Designing a minibinder against a mannose-6-phosphate isomerase domain protein

The target is the mannose-6-phosphate isomerase type II C-terminal domain-containing protein from Candidatus Curtissbacteria.

Target sequence: MSGFDTTPFTPLEVRKPWGKEIHLTPQGLPYMFKILYIDASKRISLQYHDQKKESWLLKSGRAKLIWQKEKGGKLVETVLEEGKVYTCEVGQQHRLQGITDCEIWEVSTPEIGTTIRVQDDWERKDETPDQRKLRDQGKLTFDN

Starting binder: SLRSDIEFGKAVLNILKDSLEMLKKAKGDVVNDLRAVIGFANILIMVYKELIKENPDNQELKEQLKKTQEFVKEVEARLKKVQ

Modelled complex:
Amino acid sequence: MSGFDTTPFTPLEVRKPWGKEIHLTPQGLPYMFKILYIDASKRISLQYHDQKKESWLLKSGRAKLIWQKEKGGKLVETVLEEGKVYTCEVGQQHRLQGITDCEIWEVSTPEIGTTIRVQDDWERKDETPDQRKLRDQGKLTFDN
Amino acid sequence: SLRSDIEFGKAVLNILKDSLEMLKKAKGDVVNDLRAVIGFANILIMVYKELIKENPDNQELKEQLKKTQEFVKEVEARLKKVQ
């Protein structure tokens, strides 16, 4: 039972109130690659992940990152520089914000665990296990 | 730009290293997951080789290629241990 899966994955667009994500990798891999498009002046929820570590690189536009400099510490603001990678650890509060329309590449450990929103401009509730299962199957697009 | 490609490649390798560590601690069968990590690292190797063709004097690309190849060997060794 050792066949290889040769089915190509069609990138999944997930609309968000701040812009959109393009998922370039399917669920179930030990990694995830996404492209984030954040509209000018929009910001992602202030959040942390209990199991996911992620890294970002600014590809175009201007953006800033609001994040903790130390565990349990206050939030600081960093304007993203081209050619630099910014890495958010498990449990670290963070928020990306577009200064202009921007494109950010994200690579991460697996898309597992829970995203806990600390502040959200749209007051969205945390994703339920059922909603996550549907999103993982490509059957439901959630605002995040 | 070439700088952005190099820096993103470094980020990918770092994430894959973290993924390997998670797989070492995971319960259950990790063979296909280890193969997927190798697969992504091999894509990165292929990208570095193409960039080196276009930039033959760039030593940073050669260093990153070597590091990624060494990582693949590490994952292959782990794969043999769990098969």

All structures and effects described here come from computation, not from experiment.

Problem: The binder's Val12, in helix 1, rests against the target's Val107. Imagine a variant differing only by Val12 to Gln. How would its affinity compare?

Solution: Predicted affinity is far lower, and no reliable binding pose emerges. A longer, polar side chain probably suits this greasy contact poorly. Val12 stays.

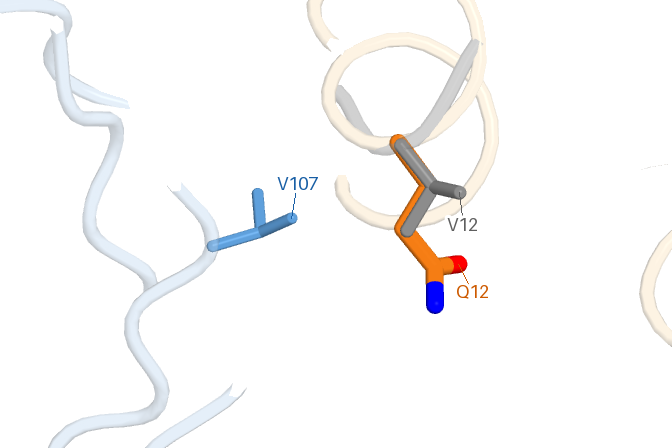
Val12 to Gln near target Val107, with the old side chain gray, the new one orange and target residues blue. In every panel, a dashed line is a polar contact in that particular model; a bond that most other predictions lack is treated as absent in the text.

Problem: In helix 1, Ala11 touches target Val85, and Asp18 forms a salt bridge with target Lys53. What do Ala11 to Lys and Asp18 to Ser together do to binding?

Solution: They severely impair predicted binding, and both are dropped. Lysine may crowd a tight spot, while serine gives up the charge pairing, but their effects cannot be separated.

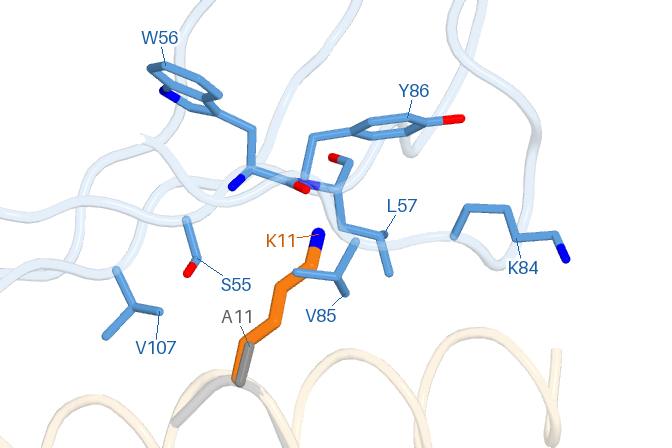
Ala11 to Lys, overlaid on the earlier pose, near target Leu57, Val85 and Val107.

Problem: Phe8, in helix 1, nestles among the target's Phe33, Leu57, Trp105 and Val107. Should we expect Phe8 to Gln to boost binding?

Solution: No, expect a steep decline. The variant has no convincing placement, likely because an amide cannot replace an aromatic ring on this hydrophobic patch.

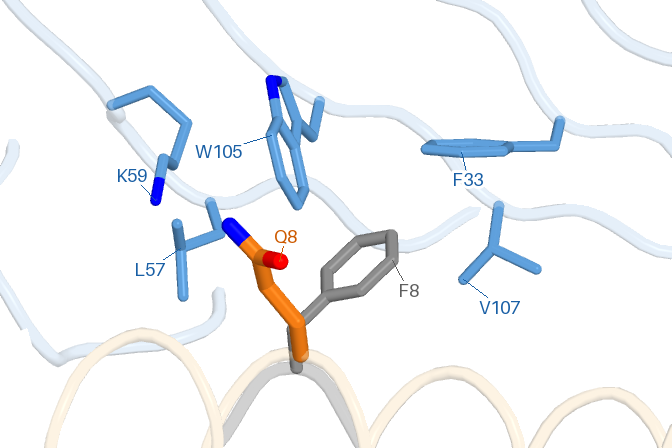
Phe8 to Gln, overlaid on the earlier pose, near target Phe33, Leu57, Trp105 and Val107.

Problem: Phe40, in helix 2, leans on target Tyr31. Is Phe40 to Trp a gain-of-binding mutation?

Solution: No, it brings a large predicted loss and leaves the pose uncertain. Tryptophan's double ring may be too bulky for the space.

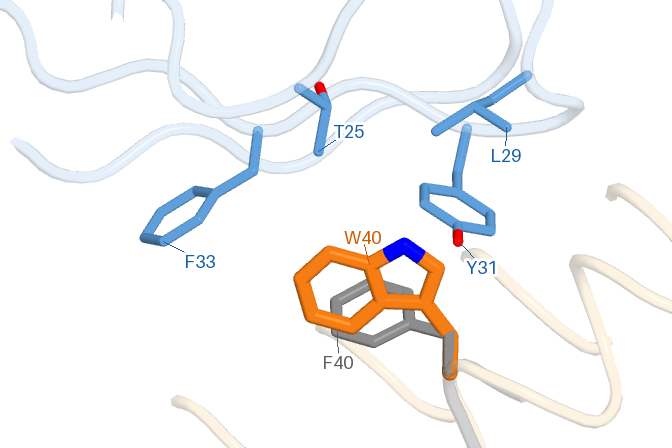
Phe40 to Trp, overlaid on the earlier pose, near target Leu29, Tyr31 and Phe33.

Problem: Imagine instead changing Phe40 to Met, at the same contact with target Tyr31. How would affinity compare?

Solution: Predicted affinity is higher, making this the best design so far. Met40 keeps target Tyr31 and also reaches target Phe33, which binder Val12 now touches too, although binder Asp33 loses contact with target Pro30. A flexible hydrophobic chain probably fits against these aromatics better than a rigid ring does.

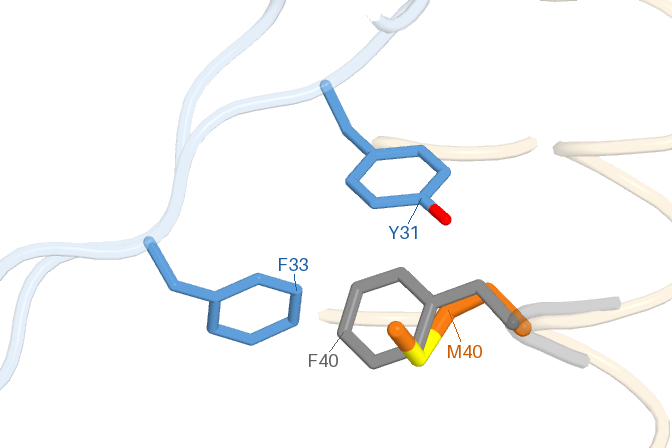
Phe40 to Met beside target Tyr31 and Phe33.

Problem: Glu7, in helix 1, lies against Gly83 in a target loop. Briefly, what does Glu7 to Leu do to binding?

Solution: It badly impairs predicted binding, with no clear pose remaining. This spot may need a polar group, though the glycine contact alone does not explain so large a loss.

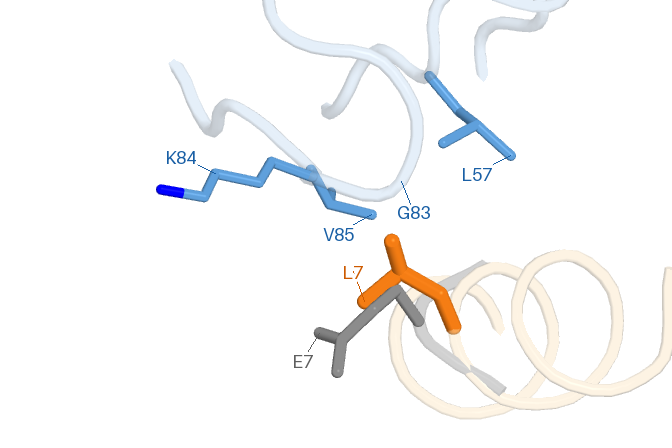
Glu7 to Leu near target Gly83, Lys84 and Val85.

Problem: With Met40 in place, binder Val12 touches the target's Phe33 and Val107. Should we expect Val12 to Gln to boost binding in this setting?

Solution: No, a sharp decline is again predicted, without a dependable pose. Burying an amide against these nonpolar residues probably remains costly.

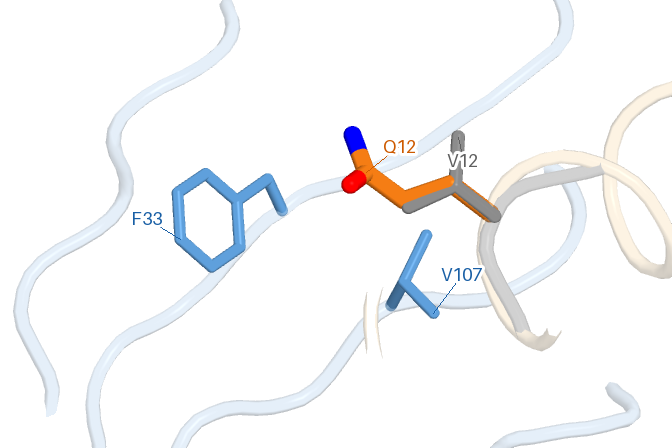
Val12 to Gln beside target Phe33 and Val107.

Problem: Met22, late in helix 1, sits against the target's Thr109 and Pro110. Should Met22 to Arg count as a gain-of-binding mutation?

Solution: Yes, it gains predicted binding and is carried forward. Arg22 gives up target Pro110 but stays against Thr109, hydrogen bonding to it and to the backbone of target Gln51. Binder Asp18 now also touches target Thr109, and the backbone of binder Ala36 hydrogen bonds to target Tyr31. Arginine likely suits these loops because it offers a long stem for packing and a tip that donates hydrogen bonds.

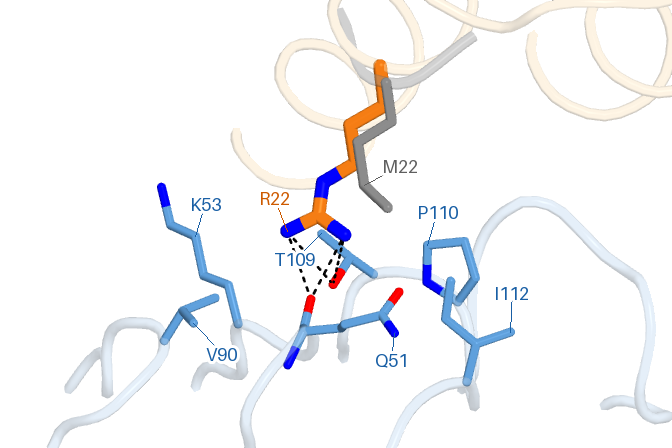
Met22 to Arg near target Gln51, Thr109 and Pro110.

Problem: Binder Phe8 still covers the target's Phe33, Leu57, Trp105 and Val107. Imagine changing only Phe8 to Val. How would affinity compare with the best design so far?

Solution: Modelled affinity is much lower, and the binder has no well-defined position. Being hydrophobic is apparently not enough, as valine is probably too short to span the patch.

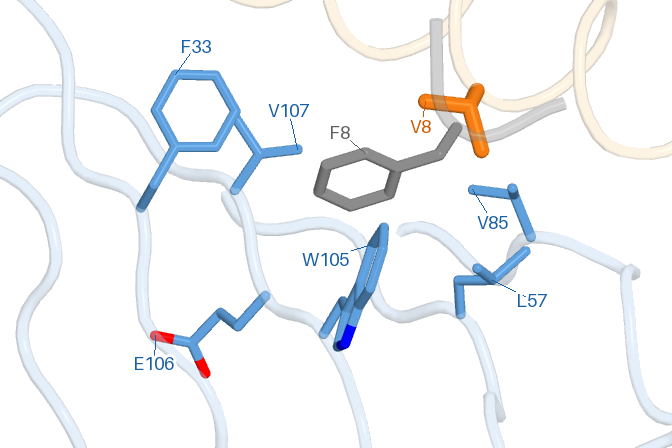
Phe8 to Val among target Phe33, Leu57, Trp105 and Val107.

Problem: Asp29 lies in a binder loop and makes no lasting contact with the target. In short, how does Asp29 to Asn affect binding?

Solution: Essentially no effect is predicted, so Asp29 stays. Asparagine does not engage the target either, suggesting that this charge matters little.

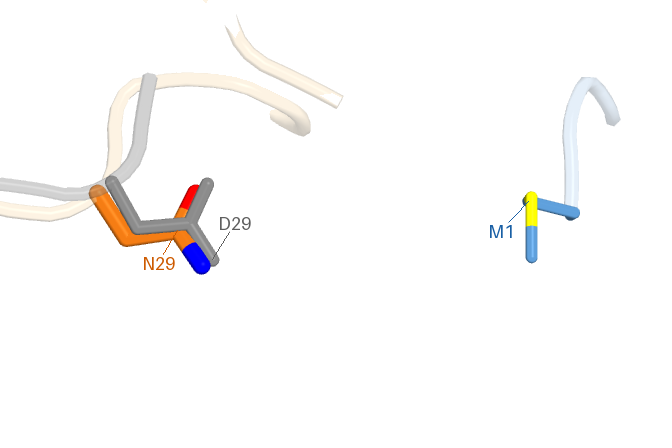
Asp29 to Asn with target Met1.

Problem: Binder Glu7 rests on target Gly83. Should we expect a charge reversal, Glu7 to Arg, to boost binding?

Solution: No, expect a large drop. There is no trustworthy pose to inspect, but a positive charge may be unwelcome near target Lys84.

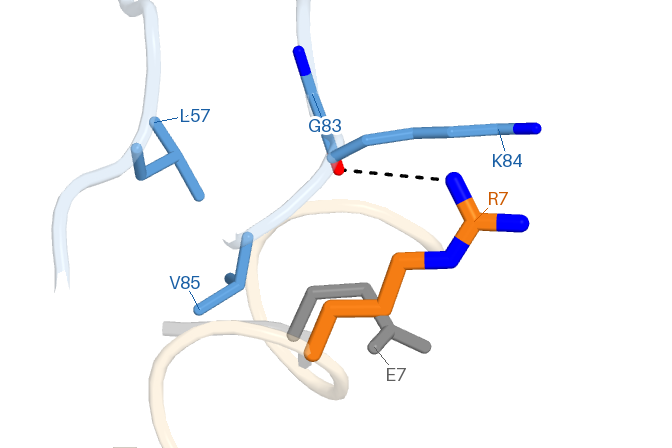
Glu7 to Arg near target Gly83, Lys84 and Val85.

Problem: Glu7 to Asp keeps the negative charge beside target Gly83 on a shorter side chain. Is this a gain-of-binding variant?

Solution: No, it loses heavily in predicted binding. Asp7 only grazes the target's Gly83, Lys84 and Val85. Together with the leucine and arginine results, this suggests that glutamate's reach and charge both matter.

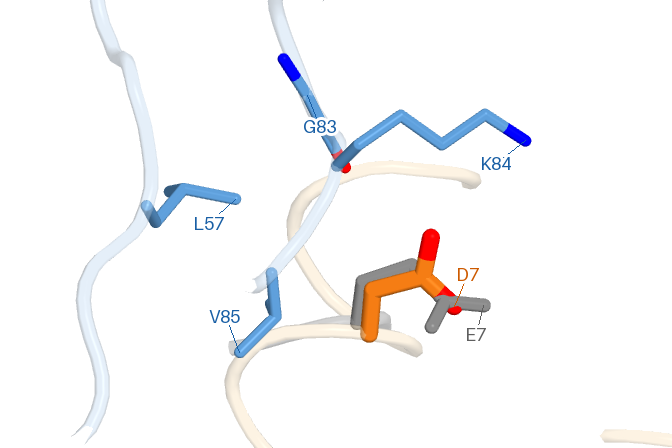
Glu7 to Asp near target Gly83, Lys84 and Val85.

Problem: Binder Ala11 touches target Val85, and binder Val12 touches target Phe33 and Val107. Imagine combining Ala11 to Phe with Val12 to Ala. How would affinity compare?

Solution: Computed affinity is far lower, with no credible docking arrangement. The ring may clash, the alanine may leave a gap, or both.

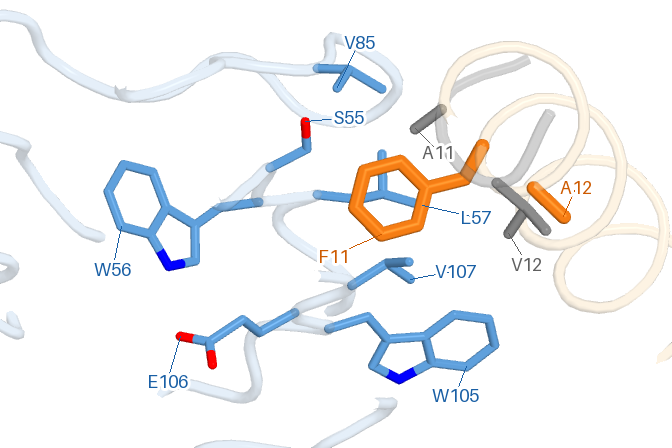
Ala11 to Phe and Val12 to Ala near target Leu57, Val85 and Val107.

Problem: In helix 1, Glu7 meets target Gly83, while Leu23 just brushes target Pro30. What do Glu7 to Leu and Leu23 to Ile together do to binding?

Solution: They greatly impair predicted binding and leave the pose unresolved. Glu7 to Leu is already damaging alone, so it could account for the whole loss.

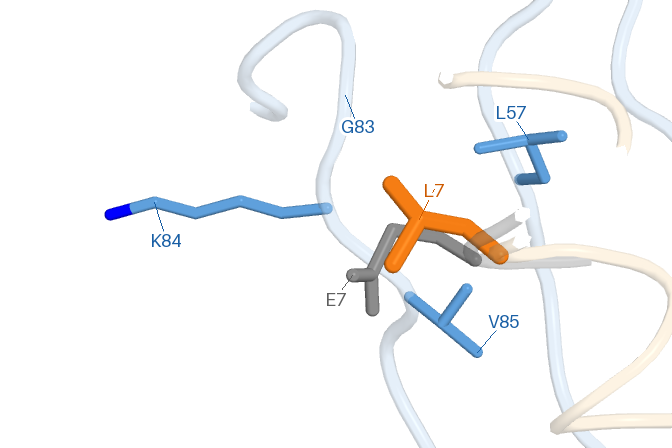
Glu7 to Leu near target Leu57, Gly83, Lys84 and Val85.

Problem: Met46, in helix 2, has no consistent contact with the target. Should we expect Met46 to Gln to boost binding?

Solution: Yes, a boost is predicted, and Gln46 joins the best design so far. It has no steady partner on the target either, so contacts do not explain the gain.

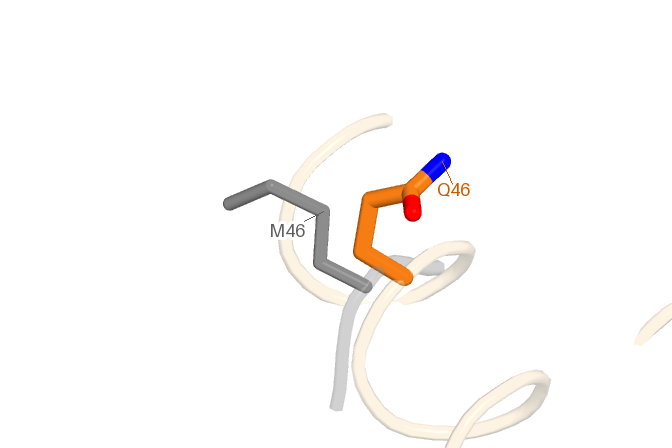
Met46 to Gln, with no target residue close enough to draw.

Problem: With Gln46 in place, binder Phe8 still sits on the target's Phe33, Leu57, Trp105 and Val107. Is Phe8 to Val a gain-of-binding mutation here?

Solution: No, predicted binding again falls steeply and no firm pose appears. The patch seems to need the larger side chain just as before.

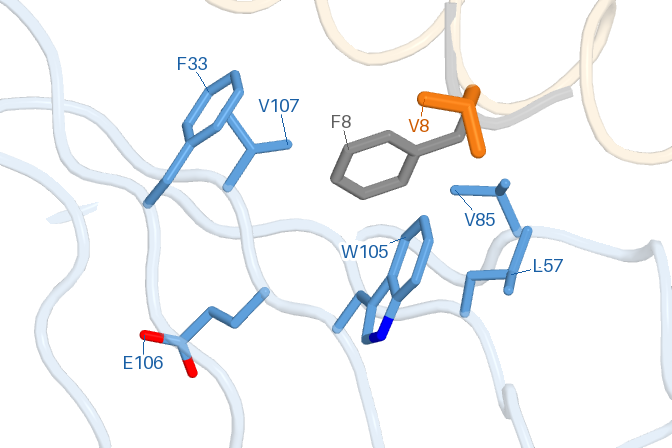
Phe8 to Val beside target Phe33, Leu57, Trp105 and Val107.

Problem: Neither Ala41 nor Ile43, both in helix 2, holds a contact with the target. Imagine a variant with Ala41 to Leu and Ile43 to Leu. How would its affinity compare?

Solution: Predicted affinity is higher, and both mutations are kept. Neither leucine steadily touches the target, but binder Asp33 regains target Pro30 and binder Ala36 settles against target Tyr31. The pair may adjust how helix 2 sits, though neither can be credited alone.

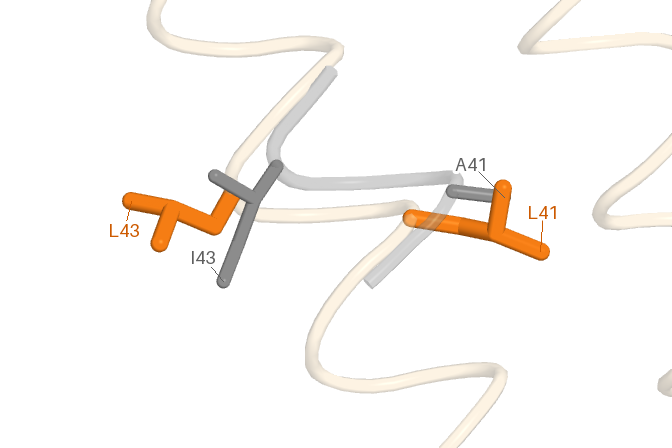
Ala41 to Leu and Ile43 to Leu, with no target residue close enough to draw.

The best design overall combines Met22 to Arg, Phe40 to Met, Ala41 to Leu, Ile43 to Leu and Met46 to Gln. It is predicted to bind far better than the start, with a confidently modelled interface.

Final binder: SLRSDIEFGKAVLNILKDSLERLKKAKGDVVNDLRAVIGMLNLLIQVYKELIKENPDNQELKEQLKKTQEFVKEVEARLKKVQ

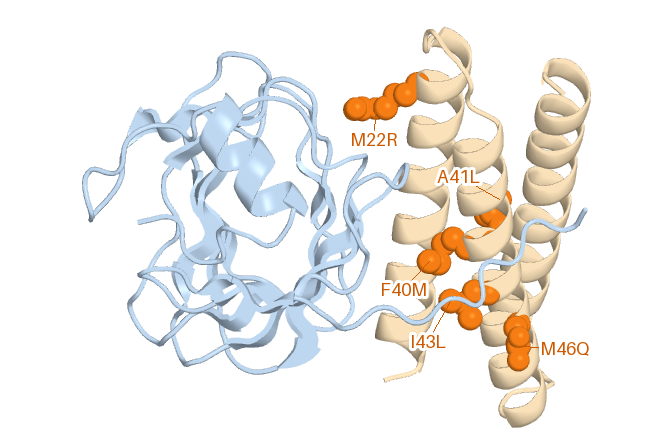
The final complex, with the target pale blue, the binder pale orange and the mutated side chains as orange spheres.

The predictions favor a binder that lays a closely fitted hydrophobic face across the target's strands. That means a large aromatic at binder position 8, a compact nonpolar residue at 12 and probably a small one at 11. Binder Ile15 extends this face over target Val107, and binder Asp18 pairs with target Lys53, though neither is tested alone.

Around that core, the predictions favor glutamate at binder position 7 beside target Gly83, a hydrogen-bonding arginine at 22 for target Gln51 and Thr109, and a flexible methionine at 40 against target Tyr31 and Phe33. Away from the contacts, they favor Gln46 and the Leu41 and Leu43 pair in the binder. They argue against polar residues in the hydrophobic face, shrinking position 8, enlarging the ring at 40, and changing the length or charge of Glu7.